# A nanobody against an AsnC/Lrp ligand-binding domain

The target is an AsnC/Lrp ligand-binding domain-containing transcription regulator from Candidatus Lokiarchaeota, possibly just one domain of the protein.

Target sequence: MEKIKMSTQDKVVAFILLVTDSVATQQIFHDVKKMDKVKEAHMIYGDYDLIIKVELNNLQEMTAFMMQLRKDFAVKKSSTLITLSEGNSS

Starting nanobody sequence: QVQLVESGGGLVQPRGSLRLSCAASGFTTPIEFMSWYRQAPGKEREMVSTILARLGLTNYSDSVKGRFTISRDNAKNTVYLHMNSLKPEDTAVYYCNADGEEAFPWGQGTQVTVSS

Predicted complex (target, then binder):
């Protein structure tokens, strides 16, 4: 087992939790599902309204993705959870 | 209310140095993810550097790698961008941004001008 390690050049897999304006949640859900980097999207019940899984080429793309979300949508709050990988497997 | 305030910009000669500051206030949850962006006239805003506070990881765009250093002051909830070996191409308005509890409106930014 490799040590848990993250390089800024490694592919980033993250889950982003979003609080949205209630009137916009369904439209945002449909729009984010169309984004190439979004691998999963779900409307959820709880403290957050949406969860999305994204796969990005590096950390720089992660920050750009978050900027795009805030530019394009009415996001009230976000929490980004970046997965840690033990290593590659196929 | 959430606020991000950039400061420290100015006019500097080529190969000079500047330190930018980004002070964050009004957040009710820990800020994990802070970034610097810049926008030159007629260009799109681009990411310059980011820091993941808990993991201690930093990232830089290729255009600034080796010249700029991002750091965080744990006591002040403040992030810095130390810019060295400045070039005319670094002339831009610099903005900071953070992931957190509220939507992150862009602030006024801080102007960095490197004379040619």

The site on the target has three parts. A helical face carries Leu59, Gln60, Met62, Thr63, Met66, Met67 and Arg70. A strand contributes Lys76, Lys77, Ser78, Ser79, Thr80 and Ile82, and a loop adds Met6, Ser7 and Thr8. Numbering runs sequentially along each chain, rather than following an antibody scheme.

Every structure and binding outcome here comes from computation, not experiment. Each round makes one swap in the best design so far and is judged against that design. The starting nanobody has no reliably modelled position on the target.

## The CDR3 loop

Round 1 changes the nanobody's Gly100 to Ser, in its third binding loop, CDR3. With the complex unsettled, the glycine has no known partners. Predicted affinity decreases, and the swap is dropped. The variant also lacks a dependable placement, so contacts cannot explain the result. Glycine allows backbone angles that other residues resist, and the loop may need that freedom.

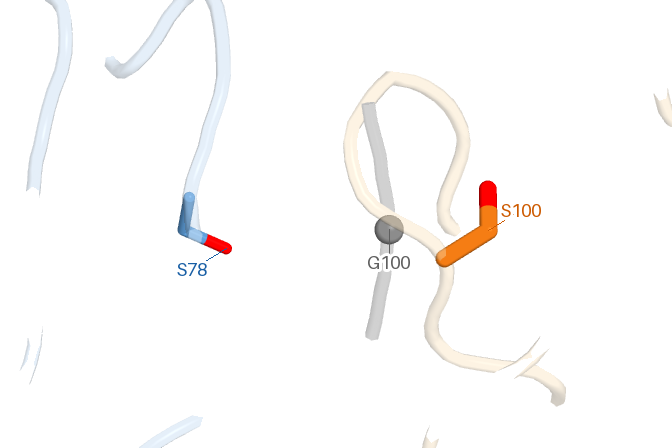
Gly100 to Ser near the target's Ser78, with the old side chain gray, the new one orange and target residues blue. These views use one predicted model apiece and draw its polar contacts as dashes; the discussion ignores those that don't recur across predictions.

Round 2 takes the same unplaced residue from Gly100 to Thr. This swap is predicted to destabilize the complex, so glycine stays. Again there are no trustworthy contacts to read. Both small hydroxyl side chains fare worse than none, which fits a need for flexibility or a shortage of room.

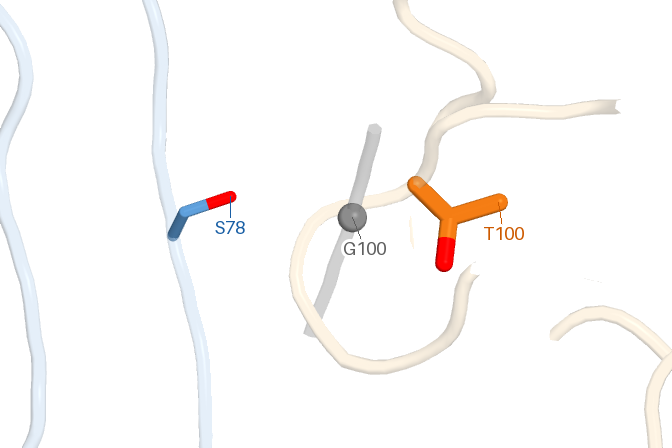
Gly100 to Thr, shown with the target's Ser78.

Round 3 changes Phe104 to Asp, further along CDR3, where the ring has no established contacts. Predicted affinity is essentially unchanged, and the swap is not kept. The binding position remains uncertain, so this exchange of a ring for a charge says little about what the target prefers.

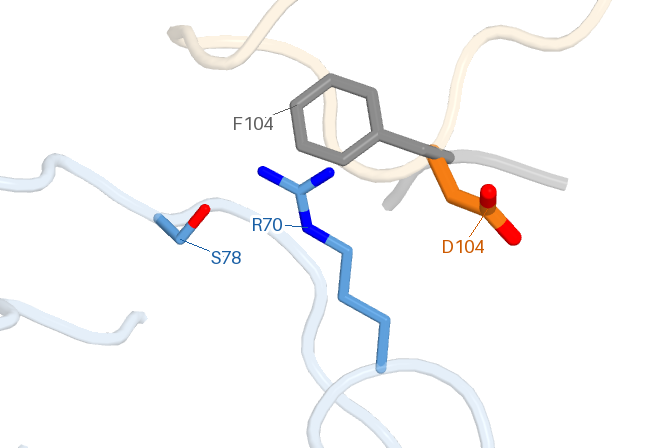
Phe104 to Asp, shown with the target's Arg70 and Ser78.

Round 4 changes Asp99 to Asn, another CDR3 residue without known partners. The swap is predicted to stabilize the complex, and it becomes part of the best design so far. The nanobody now has a credible placement, with Asn99 hydrogen-bonded to the target's Arg70. An acid might seem the natural partner for arginine, but methionines lie nearby too. A neutral amide is probably easier to bury there than a charge.

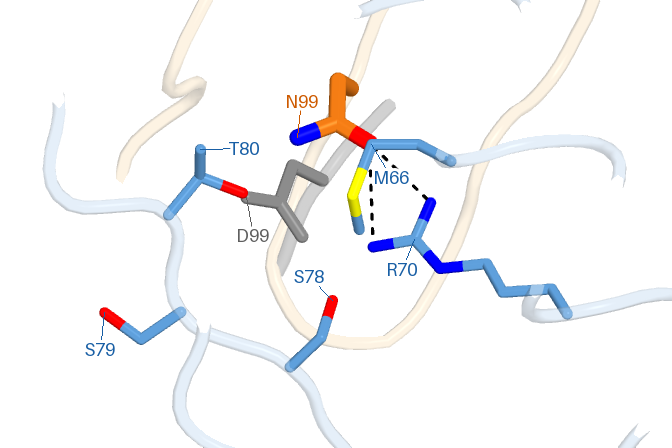
Asp99 to Asn, with the target's Met66, Arg70, Ser78, Ser79 and Thr80.

Round 5 changes Phe104 to Gly in the Asn99 design, where the ring rests against the target's Arg70. Predicted affinity falls sharply, and Phe104 stays. The variant can no longer be placed with confidence. Removing the whole side chain takes away a contact and loosens the backbone, and either could upset this interface.

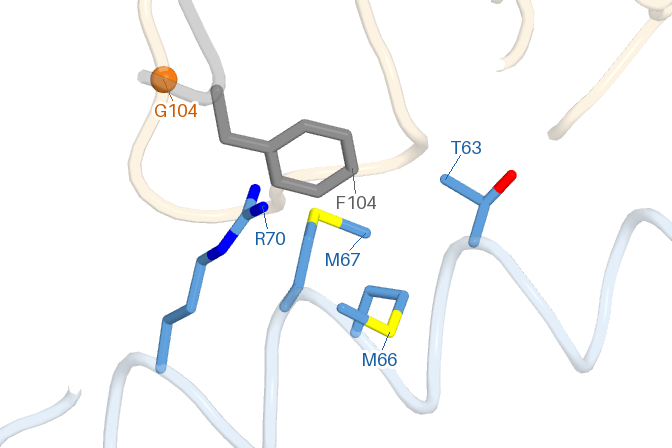
Phe104 to Gly, laid onto the earlier design's pose, with the target's Thr63, Met66, Met67 and Arg70.

## CDR2 and the target's Leu59

Round 6 changes Leu52 to Gly in CDR2. The leucine nestles against the target's Leu59 and Ile82. The swap is predicted to destabilize the complex severely and is set aside. No convincing binding position survives. Leu52 probably covers a hydrophobic patch spanning helix and strand, which glycine would leave bare.

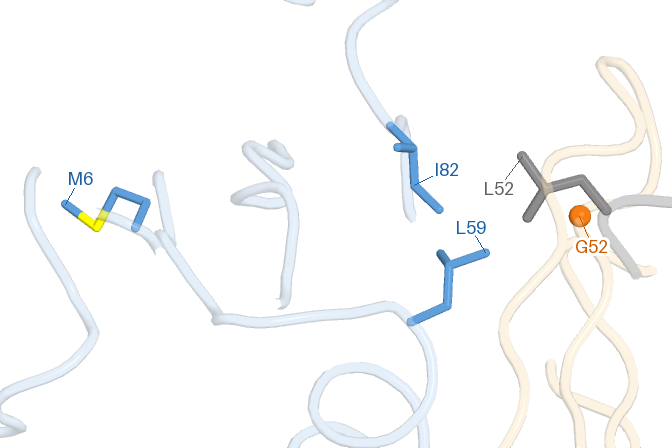
Leu52 to Gly, with the target's Met6, Leu59 and Ile82.

Round 7 changes the nanobody's Asn59 to Leu, also in CDR2. The asparagine touches the target's Leu59, which happens to share its number. A large decrease in predicted affinity follows, so Asn59 remains. The placement becomes uncertain again, leaving no new contacts to explain why. Pairing two leucines looks reasonable, but this design may be too weakly anchored to absorb the change.

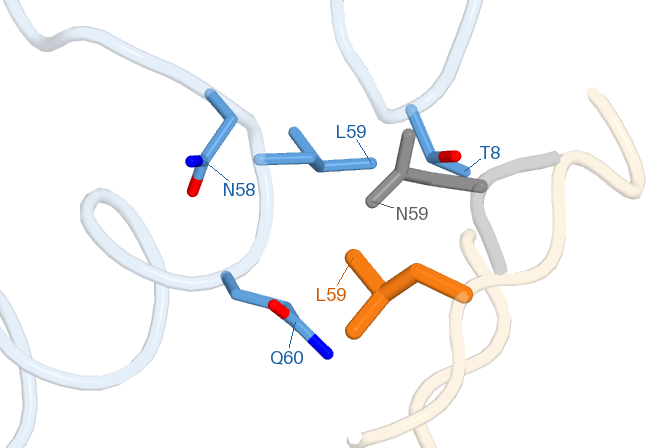
Asn59 to Leu, with the target's Thr8, Asn58, Leu59 and Gln60.

## CDR3 between helix and strand

Round 8 changes Asn99 to Phe, replacing the residue that hydrogen-bonds to the target's Arg70. Predicted affinity increases, and Phe99 is carried forward. The ring lies against the target's Met66, Met67 and Arg70. The nanobody's Glu101 gains a backbone hydrogen bond to Arg70, while its Thr50 loses touch with the target's Leu59.

Methionines and the long stem of arginine make a good bed for an aromatic ring. The progression from Asp through Asn to Phe suggests that position 99 faces a mainly nonpolar surface.

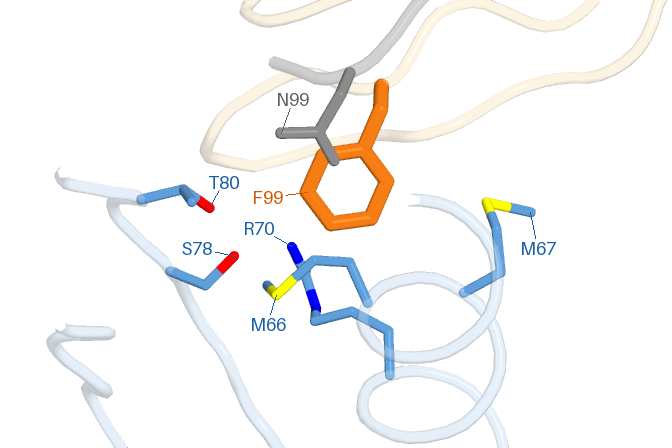
Asn99 to Phe, with the target's Met66, Met67, Arg70, Ser78 and Thr80.

Round 9 changes Glu101 to Lys, reversing a CDR3 charge. The glutamate forms a salt bridge with the target's Lys77 and leans on Lys77 and Ser78, while its backbone hydrogen-bonds to Arg70 and to the backbone of Ser78. Predicted affinity hardly moves, and Glu101 stays.

Lysine keeps both backbone bonds, still touches Lys77 and adds a hydrogen bond to the target's Ser79. The nanobody's Gly100 gains a backbone bond to Arg70. These gains may offset the lost salt bridge, or the bridge may simply be worth little.

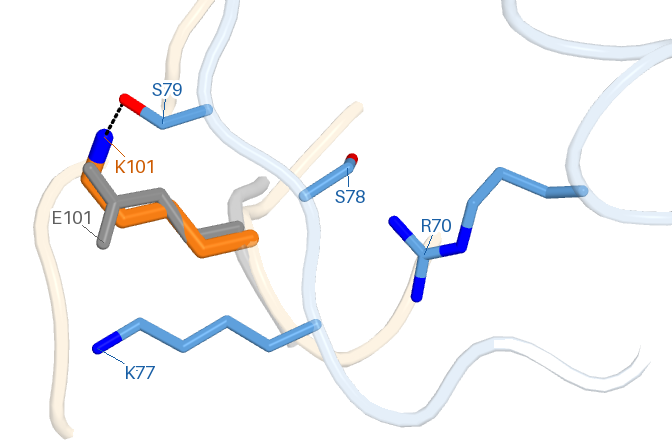
Glu101 to Lys, with the target's Arg70, Lys77, Ser78 and Ser79.

Round 10 changes Glu101 to Thr, putting a short, neutral side chain in place of the one paired with the target's Lys77. The predicted stability of the complex is about the same, so the swap is not adopted. Threonine keeps only the backbone bonds to Arg70 and Ser78. Since negative, positive and neutral residues perform alike, the main chain probably does the work here.

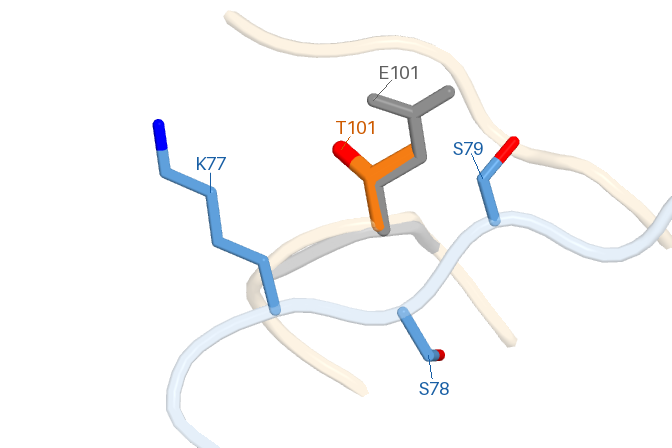
Glu101 to Thr, with the target's Lys77, Ser78 and Ser79.

## CDR1 and the neighbouring loops

Round 11 changes Glu32 to Pro in CDR1. The glutamate sits against the target's Thr80 and hydrogen-bonds to both its side chain and its backbone. This swap is predicted to destabilize the complex greatly and is discarded.

Proline makes no lasting contact with the target. The nanobody's Phe33 now meets Thr80 and Ile82, and Thr50 meets the target's Leu59. However, Leu52 lets go of Ile82, Phe99 of Arg70, and Glu101 no longer rests on Lys77. Proline cannot replace the hydrogen bonds and may also bend CDR1, which could explain such widespread shifts.

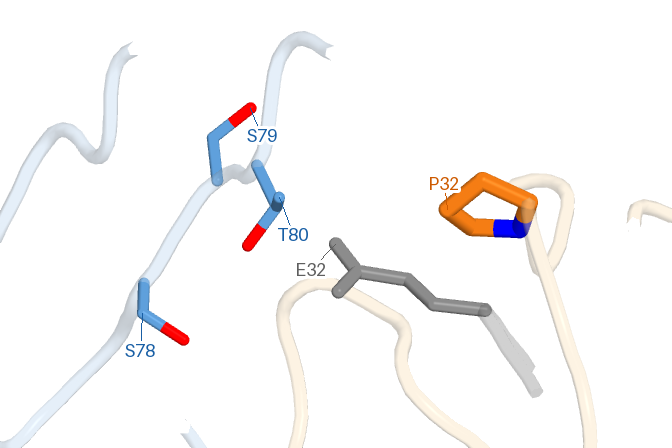
Glu32 to Pro, with the target's Ser78, Ser79 and Thr80.

Round 12 changes the next CDR1 residue, Phe33, to Ile. The ring lies on the target's Met62 and Thr63. Predicted affinity decreases, and phenylalanine is retained.

Isoleucine only grazes Thr63. The nanobody's Glu32 loses its packing against Thr80 and its bond to that residue's backbone, and Thr50 leaves Thr63. New contacts from Met47 to Thr63 and from the Gly100 backbone to Arg70 apparently do not compensate. A shorter, branched side chain probably cannot cover the helix as the flat ring does.

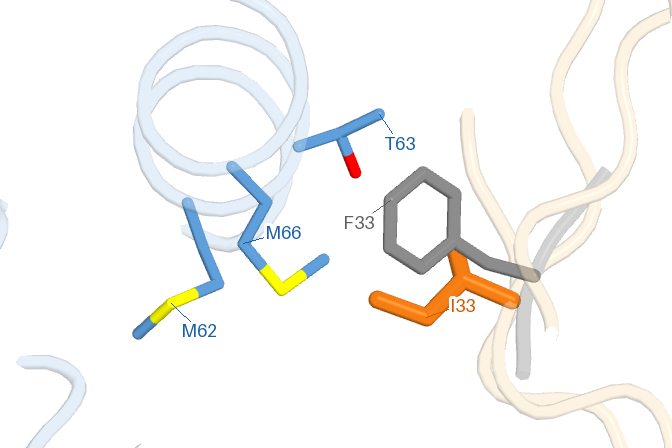
Phe33 to Ile, with the target's Met62, Thr63 and Met66.

Round 13 returns to CDR3 with Ala103 to Gly. The alanine has no consistent contact with the target. The swap leaves predicted affinity about level and is not kept. Glycine just brushes the target's Arg70. Elsewhere, the nanobody's Tyr37 reaches Met67, Phe104 reaches Lys71, and the Gly100 backbone bonds to Arg70. The extra contacts bring no clear benefit, and position 103 appears peripheral.

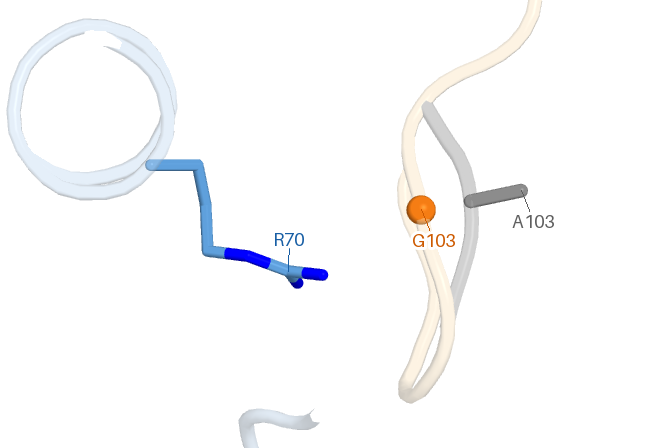
Ala103 to Gly, shown with the target's Arg70.

Round 14 changes Phe33 to Tyr, adding a hydroxyl to the ring that covers the target's Met62 and Thr63. The complex is predicted to be less stable, so Phe33 stays. Tyrosine keeps both contacts, but the nanobody's Phe99 loses Met67, and Glu101 loses its salt bridge to Lys77. The hydroxyl finds no hydrogen-bond partner on the target and may nudge the interface out of register. Together with round 12, this suggests a close fit for phenylalanine.

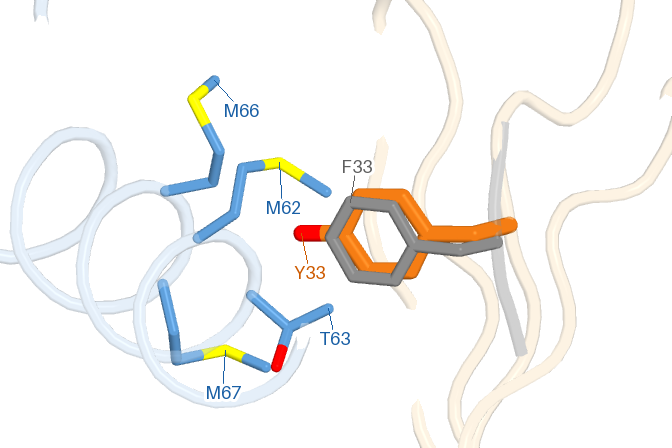
Phe33 to Tyr, with the target's Met62, Thr63, Met66 and Met67.

Round 15 tries Asn59 to Leu in CDR2 with Phe99 now present. Here the asparagine hydrogen-bonds to the backbone of the target's Thr8 and touches Thr8, Leu59 and Gln60. Predicted affinity holds roughly steady, and the swap is not adopted.

Leucine touches the same residues without the hydrogen bond. The nanobody's Phe33 and Tyr37 gain Met67, and Gly100 bonds to Arg70. Meanwhile Thr50 loses Thr63, Leu52 loses Ile82, and the Glu101 salt bridge disappears. The contrast with round 7 suggests that Phe99 anchors the nanobody well enough to tolerate the change. A swap's effect depends on the design that receives it.

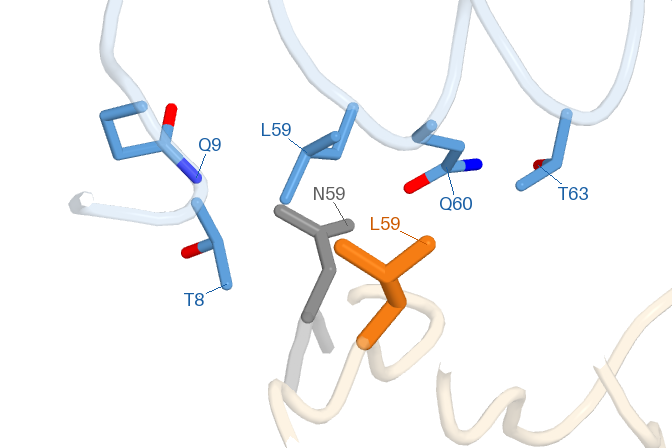
Asn59 to Leu, with the target's Thr8, Gln9, Leu59, Gln60 and Thr63.

## CDR3 beside the target's Met67

Round 16 changes Phe104 to Asn. The ring currently touches the target's Met67 and Arg70. The swap is predicted to stabilize the complex and joins the best design so far.

Asparagine keeps only the Met67 contact. The nanobody's Gly100 gains a backbone bond to Arg70, and Glu101 loses its salt bridge. That Gly100 bond also appears in variants that do not improve, so the contacts do not fully explain the gain. With Phe99 already against Arg70, a second ring may be unnecessary. Round 5 differs on two counts: it lacks Phe99, and it removes the side chain entirely.

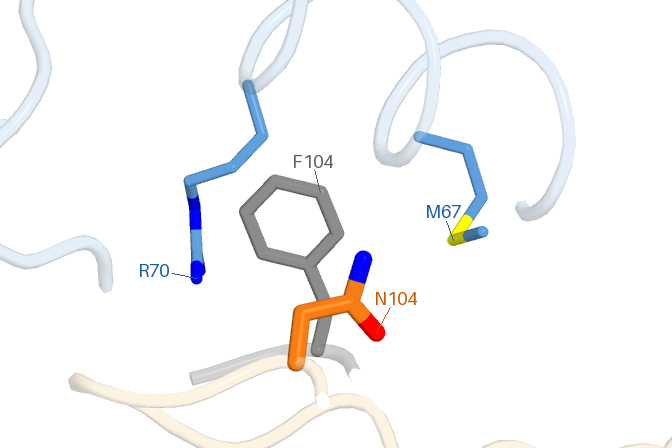
Phe104 to Asn, with the target's Met67 and Arg70.

Round 17 changes Asn97 to Phe at the base of CDR3, where the asparagine touches the target's Met67. Predicted affinity rises, and the swap is kept. Phe97 meets the same methionine, the nanobody's Phe33 now reaches it too, and Glu101 settles against Ser78. In CDR2, Leu52 loses Ile82, and Asn59 loses the target's Leu59 and Gln60. A broad nonpolar ring probably suits methionine better than an amide does, completing an aromatic cluster on the helix.

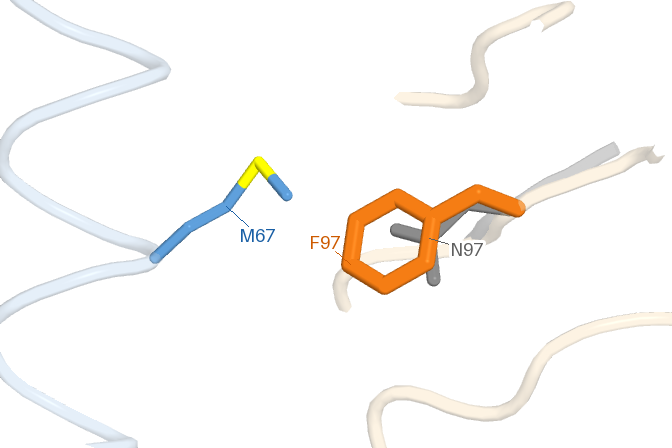
Asn97 to Phe, shown with the target's Met67.

## The whole interface

The best design overall carries Asn97 to Phe, Asp99 to Phe and Phe104 to Asn. Its predicted affinity is far higher than that of the start, although the modelled interface is only moderately confident.

Final nanobody sequence: QVQLVESGGGLVQPRGSLRLSCAASGFTTPIEFMSWYRQAPGKEREMVSTILARLGLTNYSDSVKGRFTISRDNAKNTVYLHMNSLKPEDTAVYYCFAFGEEANPWGQGTQVTVSS

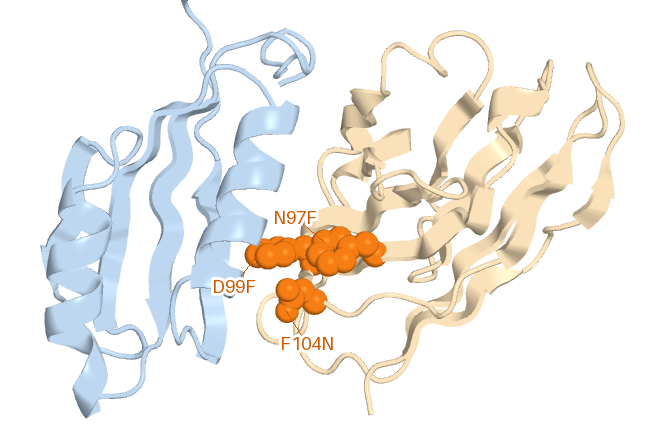
The whole final complex, with the target pale blue, the nanobody pale orange and the side chains that differ from the start as orange spheres.

The predictions favor aromatic cover for the target's helical face. The nanobody's Phe33, Phe97 and Phe99 gather around Met67, joined by the framework residue Tyr37. Phe33 also covers Thr63 and Met66, and Phe99 covers Met66 and Arg70. Nearby, Leu52 supplies a hydrophobic partner for the target's Leu59. Leu57 on Met6 and Met47 on Gln60 extend the interface, though neither is tested by a swap.

At the strand and Arg70, the predictions favor hydrogen bonds. The nanobody's Glu32 bonds to Thr80, the backbones of Gly100 and Glu101 hold Arg70, and the Glu101 backbone pairs with Ser78. Glu101 and Glu102 both touch the target's Lys77, but the charge at position 101 seems to matter little. With Phe99 in place, asparagine is preferred to phenylalanine at 104.

The predictions argue against proline at 32, isoleucine or tyrosine at 33, and an acid at 99. In the earlier, less settled designs they also disfavor serine or threonine at 100, glycine at 52 or 104, and leucine at 59. Overall, they favor nonpolar rings against the target's methionines, with loops shaped to hydrogen-bond to the neighbouring strand.